The target is a dynein light chain from rosids. Its site is a largely hydrophobic helix face and the short strand that follows it.

Target sequence: MEKALKLIEKESQGQGQAMQIFQNQQQREPQDQIKLAATAITLNVRLRSSDMPAHMQNHALHYTRSLIDSPLQPPPNPKTRPNPTHLARALKKEFDSVYGPAWHCVVGTSFGSFVTHSAGGFVYFSVDSLSVLLFKTEVQLVPEPQPPQEAKPSTLSLC

Starting minibinder, 65 residues: RYIVDVRLAYPDGSEPVARLHEARDAAEDLPRLRAWVREQVREAAPGDIPFRIDRRYDAALARRQ

Predicted starting complex, target first:
Amino acid sequence: MEKALKLIEKESQGQGQAMQIFQNQQQREPQDQIKLAATAITLNVRLRSSDMPAHMQNHALHYTRSLIDSPLQPPPNPKTRPNPTHLARALKKEFDSVYGPAWHCVVGTSFGSFVTHSAGGFVYFSVDSLSVLLFKTEVQLVPEPQPPQEAKPSTLSLC
Amino acid sequence: RYIVDVRLAYPDGSEPVARLHEARDAAEDLPRLRAWVREQVREAAPGDIPFRIDRRYDAALARRQ
Repeated sequence: MEKALKLIEKESQGQGQAMQIFQNQQQREPQDQIKLAATAITLNVRLRSSDMPAHMQNHALHYTRSLIDSPLQPPPNPKTRPNPTHLARALKKEFDSVYGPAWHCVVGTSFGSFVTHSAGGFVYFSVDSLSVLLFKTEVQLVPEPQPPQEAKPSTLSLC
Repeated sequence: RYIVDVRLAYPDGSEPVARLHEARDAAEDLPRLRAWVREQVREAAPGDIPFRIDRRYDAALARRQ
């Protein structure tokens, strides 16, 4: 981590384990960056990339670490890693409940991804050996069907 | 022009960096800045997380008008 010149702009500067992608966030307030880094270190979590308000990122990190460290039902072997599907489901449900739908979560040791997300609704981080992708998409209310005078059914079904 | 970076450390020694600011003039009062950073860290994490502050002159950035 020698050339700090690249910490503010392009995210392609991720050569080391530094949080360089972290600097591309819309929430670039210095105190927020320091606090998120401190939180990530305390929880031993690596923030990889985000477009999300700092308090929501903080929530995701704390909630995920808490689930891993204090599961609802302790595993028979304390060294057993948590079920990725359980983590994904729990994190999605938590974010839907607190921030509204629709959140999606992927958890695994290795995966590729490319997603479209709502502004301010994206975080990618790792916890222990697991990568966590959490992102929001827009929910659109479907209008109640009405008997339109000139509406064509095929046209409506395309919308 | 000066760049001020705060480097925190994971237990394994990797160091995430937070950029405080790019200053046109001399860097801020270092003791006061260090105290402010410590307050931010303590607010987010009750333990002591070591950090260091790197202050560098950036000649390339200073040439911009």

The binder covers target Ile34, Ala37, Ala38 and Ile41 with two strands, a helix and a loop, while target Lys35 and Arg46 offer positive charges at the edges. All structures and outcomes here are computed predictions, untested by experiment.

## Step 1: positions 10 and 21

With Tyr10→Arg and His21→Glu, the binder ranks better than the start. The pose shifts, and Arg10 keeps the tyrosine's hydrogen bond to the target Val45 backbone but gives up packing on target Ala40 and Val45. It also sits near the like charge of target Arg46, while position 21 makes no lasting contact, so the contacts don't explain the gain. This becomes the working design.

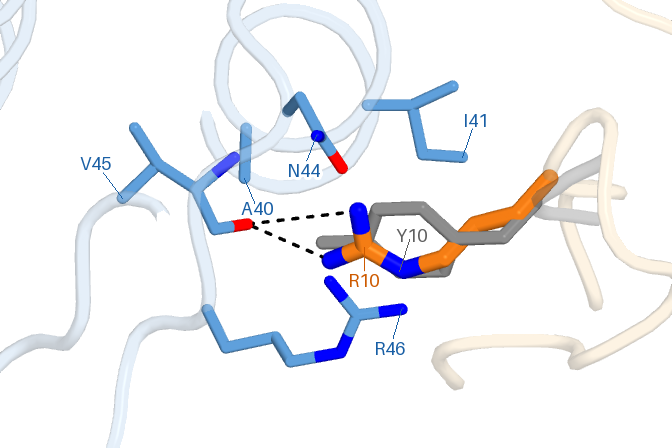
Tyr10→Arg in overlaid poses, with the old side chain gray, the new one orange, and target residues including Ile41, Val45 and Arg46 blue. Each close-up shows one of several predicted models, with close polar atoms joined by dashes; some don't hold up in repeat predictions, and the text doesn't count them.

## Step 2: positions 8 and 14

Leu8→Gln with Ser14→Asn ranks far worse, and the model cannot place the variant reliably. Binder Leu8, on the first strand, rests against target Ala37, Ala38 and Ile41, whereas Ser14 only grazes target Arg46. Burying a polar amide in that nonpolar patch is the likelier cost.

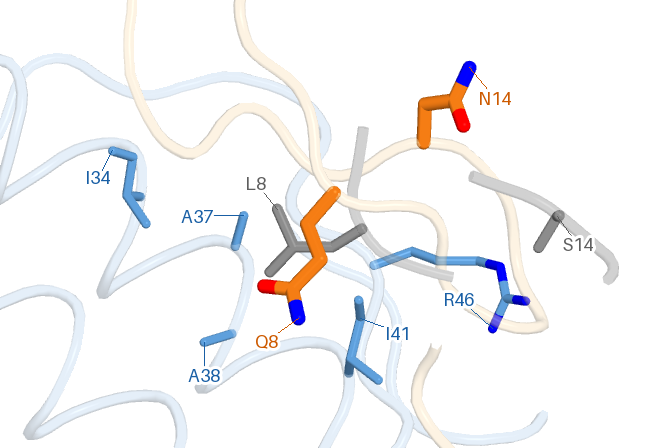
Leu8→Gln and Ser14→Asn on the earlier pose, with target Ala37, Ala38, Ile41 and Arg46.

## Step 3: positions 8 and 10

Leu8→Val and Arg10→Asp make binding far less likely, by the model. No dependable pose emerges. An acid might seem suited to target Arg46, but both new side chains are shorter and may fail to cover target Ile41 as their predecessors do.

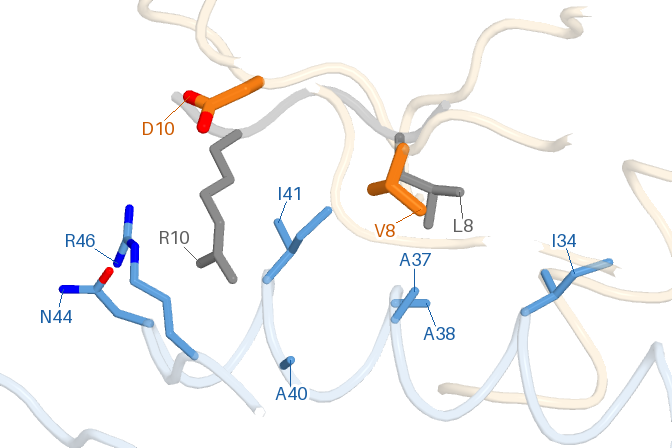
Leu8→Val and Arg10→Asp on the earlier pose, near target Ala37, Ile41 and Arg46.

## Step 4: positions 8 and 9

The variant carrying Leu8→Tyr and Ala9→Ser ranks far worse, and its placement is uncertain. Binder Ala9 only brushes target Ile41, so suspicion falls on the tyrosine, whose ring may be too bulky to lie against target Ala37 and Ala38.

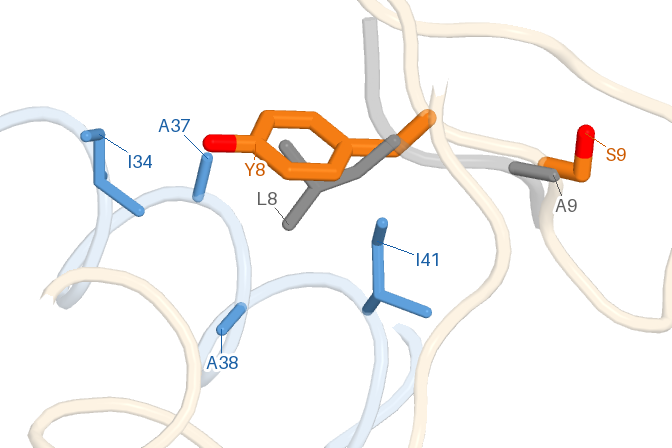
Leu8→Tyr and Ala9→Ser on the earlier pose, facing target Ile34, Ala37, Ala38 and Ile41.

## Step 5: positions 10 and 12

Combining Arg10→Lys with Asp12→Phe gives a far worse ranking. The binder moves and neither new residue holds a contact, so the hydrogen bond to target Val45 and Asp12's salt bridge to target Arg46 both go. Binder Pro16 also leaves target Ile41, and binder Leu20 and Val37 leave target Ile34, suggesting that the polar edge helps align the whole interface.

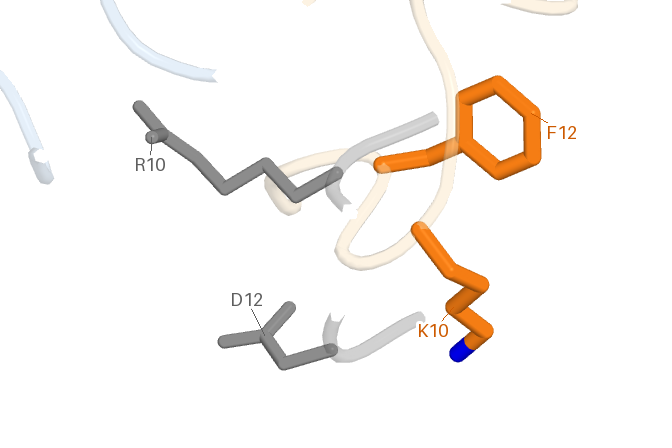
Arg10→Lys and Asp12→Phe in overlaid poses, with no target residue near enough to draw.

## Step 6: positions 40 and 49

After Gln40→Ser and Ile49→Lys, the design is far less likely to bind, by the model, which finds no convincing pose. Gln40 on the binder's second helix lies against target Gln31, Ile34 and Lys35, and its loop residue Ile49 covers target Ala38 and Ile41. Serine probably falls short, while lysine would bring charge onto a nonpolar surface.

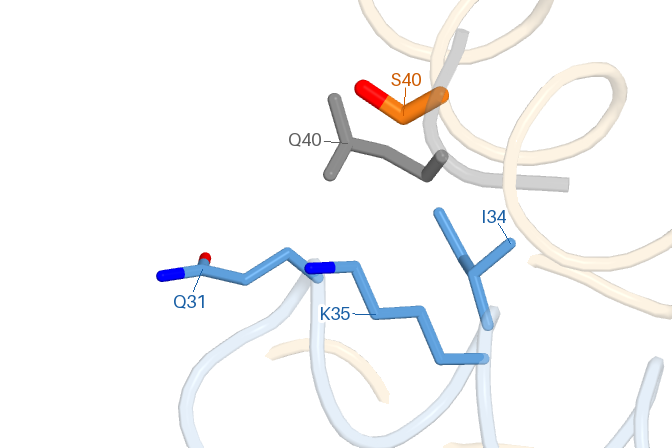
Gln40→Ser on the earlier pose, beside target Gln31, Ile34 and Lys35.

## Step 7: positions 18 and 40

Ala18→Ser plus Gln40→Met ranks far worse, leaving no trustworthy complex to inspect. Ala18, on the binder's second strand, sits against target Gln33 and Ile34, where a hydroxyl may be awkward to bury. Methionine roughly preserves glutamine's reach, but this pair cannot separate the two effects.

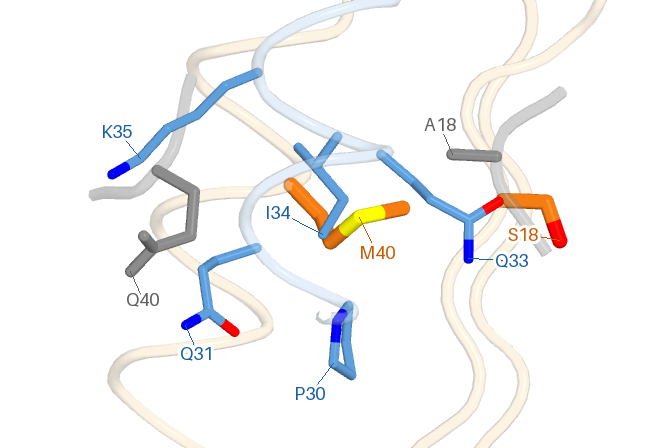
Ala18→Ser and Gln40→Met on the earlier pose, with target Gln31, Gln33, Ile34 and Lys35.

## Step 8: positions 10 and 20

With Arg10→Gln and Leu20→Pro, the ranking is far worse and the binding mode unresolved. Binder Leu20 contacts target Pro30 and Ile34; proline would shrink that surface and probably distort the strand, since it lacks a backbone NH. Glutamine may also disturb the packing Arg10 makes with target Ile41 and Arg46.

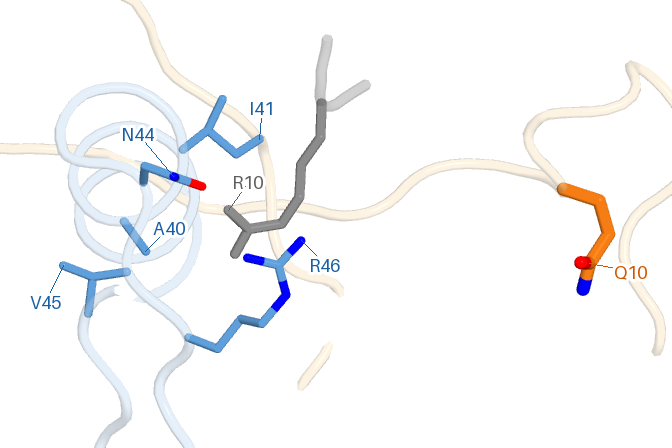
Arg10→Gln on the earlier pose, near target Ile41, Val45 and Arg46.

## Step 9: positions 8 and 40

Leu8→Ile and Gln40→Asp leave the design far less likely to bind, by the model. With no reliable pose, the reasons are inferred. Isoleucine branches closer to the backbone and may fit poorly over target Ala37 and Ala38, while aspartate may be too short to lie along target Ile34 and Lys35.

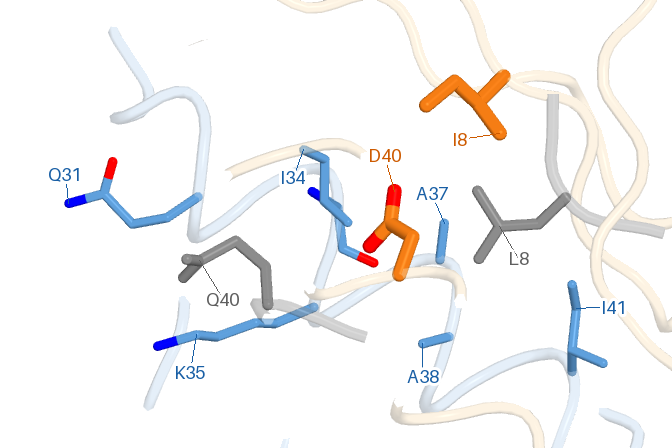
Leu8→Ile and Gln40→Asp on the earlier pose, with target Ile34, Lys35, Ala38 and Ile41.

## Step 10: positions 9 and 45

Ala9→Tyr together with Ala45→Pro ranks far worse, and the model settles on no clear arrangement. The old contacts explain little: binder Ala9 skims target Ile41, and binder Ala45 skims target Ala38 and Thr42. The bulky ring or the rigid proline might instead upset the binder's own shape.

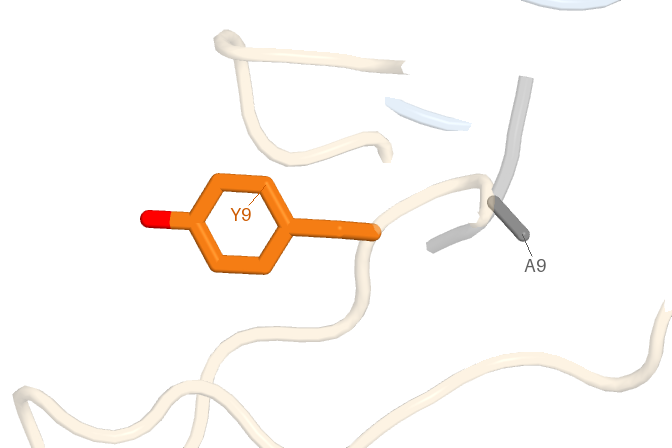
Ala9→Tyr on the earlier pose, with no target residue within drawing range.

## Step 11: positions 16 and 40

Pro16→Gln and Gln40→Met make the design more likely to bind, by the model. Where Pro16 meets only target Ile41, Gln16 also reaches target Ala37, Ala40 and Leu47, hydrogen bonding to the Leu47 backbone. Binder Ser14 gains a hydrogen bond to target Arg46. Met40 keeps glutamine's partners, so the visible gains cluster around position 16, though neither substitution is isolated. Both enter the working design.

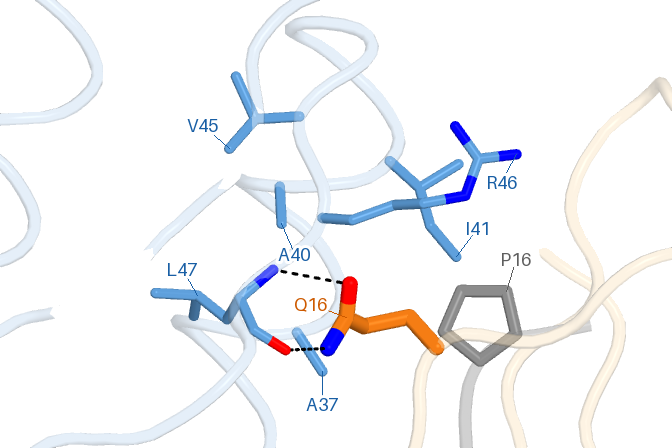
Pro16→Gln among target Ala37, Ala40, Ile41, Arg46 and Leu47.

## Step 12: positions 12 and 40

Asp12→Leu with Met40→Ser ranks far worse than the new working design and cannot be positioned with confidence. Leucine cannot form the salt bridge to target Arg46, and serine offers little to pack against target Gln31, Ile34 and Lys35. Either loss could be responsible.

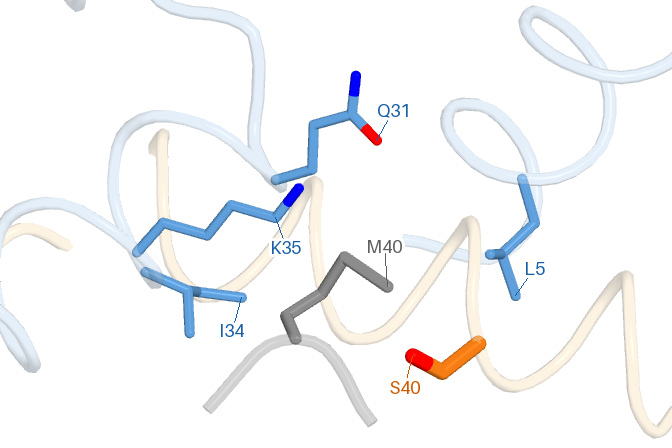
Met40→Ser on the earlier pose, with target Leu5, Gln31, Ile34 and Lys35.

## Step 13: positions 8 and 10

Given Leu8→Ile and Arg10→Trp, the model rates binding far less likely. In a shifted pose, Trp10 spreads over the target from Ala40 to Arg46 but lacks the hydrogen bond to Val45. Binder positions 8 and 49 both lose target Ala38, and Gln16 loses target Ala40 and Ile41. The broader contact at the edge apparently cannot make up for a looser centre.

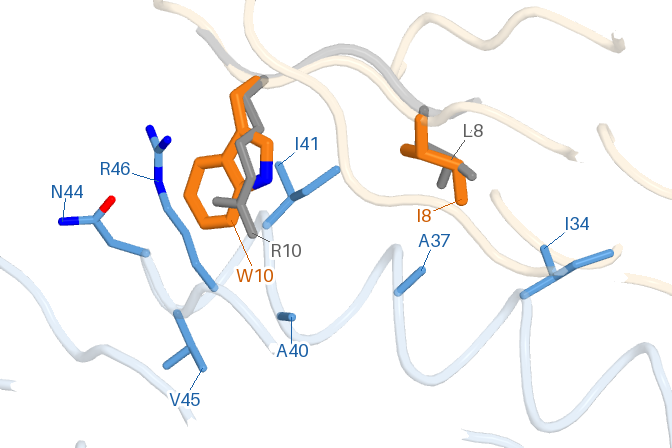
Leu8→Ile and Arg10→Trp in overlaid poses, with target Ala37, Ile41, Asn44, Val45 and Arg46.

## Step 14: positions 10 and 40

Arg10→Tyr and Met40→Glu leave the ranking about unchanged. The pose adjusts, with Tyr10 keeping the hydrogen bond to target Val45 and removing the like charge beside target Arg46. Glu40 packs against target Gln31 and Ile34 and forms a salt bridge with Lys35. The tidier charge pairing brings no net gain, and the working design keeps Arg10 and Met40.

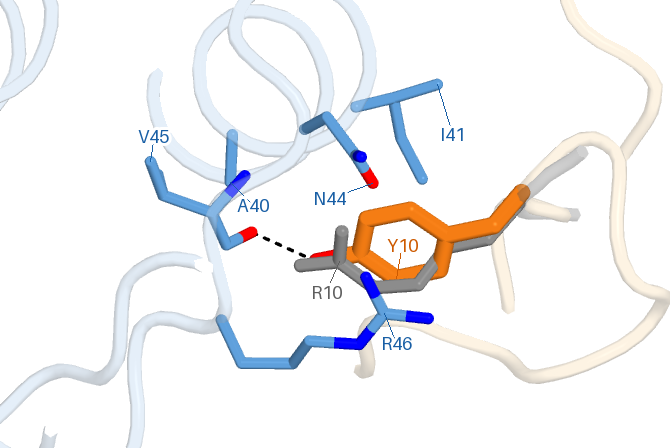
Arg10→Tyr in overlaid poses, beside target Ile41, Val45 and Arg46.

## Step 15: positions 22 and 40

With Glu22→Leu and Met40→Gln, the design ranks better. Glu22 has no stable partner on the target, but Leu22 settles against target Pro30, plausibly extending the second strand's hydrophobic contact. Binder Arg32 also picks up target Met1. Gln40 has the same neighbours as methionine, so its share is unclear. Both substitutions are carried forward.

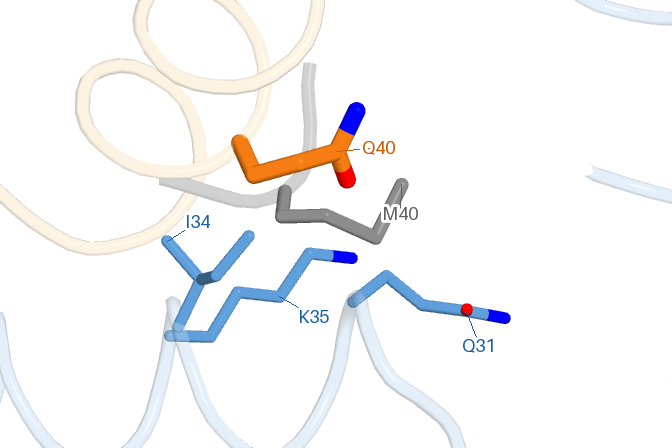
Met40→Gln against target Gln31, Ile34 and Lys35.

## Step 16: positions 8 and 29

Leu8→Ile paired with Asp29→Leu ranks far worse, with no credible pose, and is not kept. Binder Asp29 lies in a loop against target Met1, and replacing it may matter. Still, Ile8 has now fared badly alongside three different substitutions, which suggests that the patch around target Ala38 prefers leucine's shape.

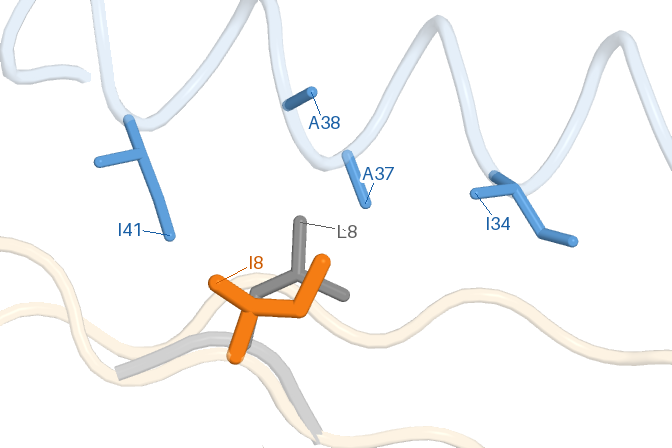
Leu8→Ile on the earlier pose, facing target Ile34, Ala37, Ala38 and Ile41.

## What the target asks of a binder

The best design is that of step 15, which ranks far better than the start and has a confidently predicted interface. It carries Tyr10→Arg, Pro16→Gln, His21→Glu and Glu22→Leu, with position 40 back at glutamine.

Final sequence: RYIVDVRLARPDGSEQVARLELARDAAEDLPRLRAWVREQVREAAPGDIPFRIDRRYDAALARRQ

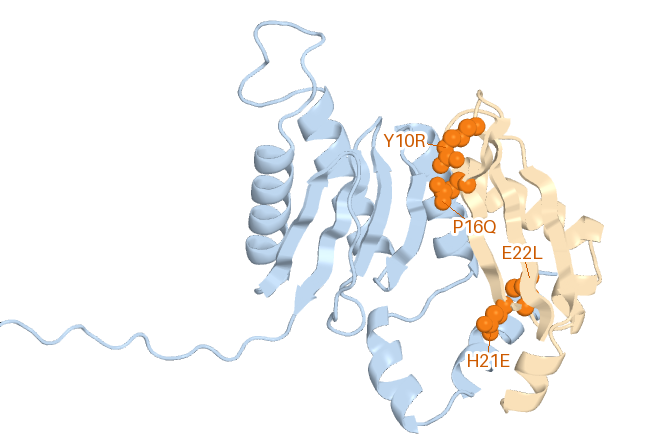
The final complex, with the target pale blue, the binder pale orange and side chains that differ from the start as orange spheres.

The predictions favor closely fitted nonpolar cover for the target helix, although paired substitutions make each position's role an inference. Binder Leu8 and Ile49 lie over target Ala38 and Ile41, binder Ala18, Leu20, Trp36 and Val37 surround target Ile34, and binder Leu22 extends the cover at target Pro30. Binder position 40 suits a long, flexible side chain such as glutamine, methionine or glutamate, with Glu43 nearby pairing with target Lys35.

Toward the target strand, the predictions favor polar anchors: arginine or tyrosine at binder position 10 for the Val45 backbone, Asp12 and Ser14 for target Arg46, and Gln16 for the target Leu47 backbone. They argue against replacing Leu8, even with its isomer, shortening position 40, or removing the acid at 12. Polar groups in the hydrophobic centre and new prolines near the interface also appear only in designs that rank far worse.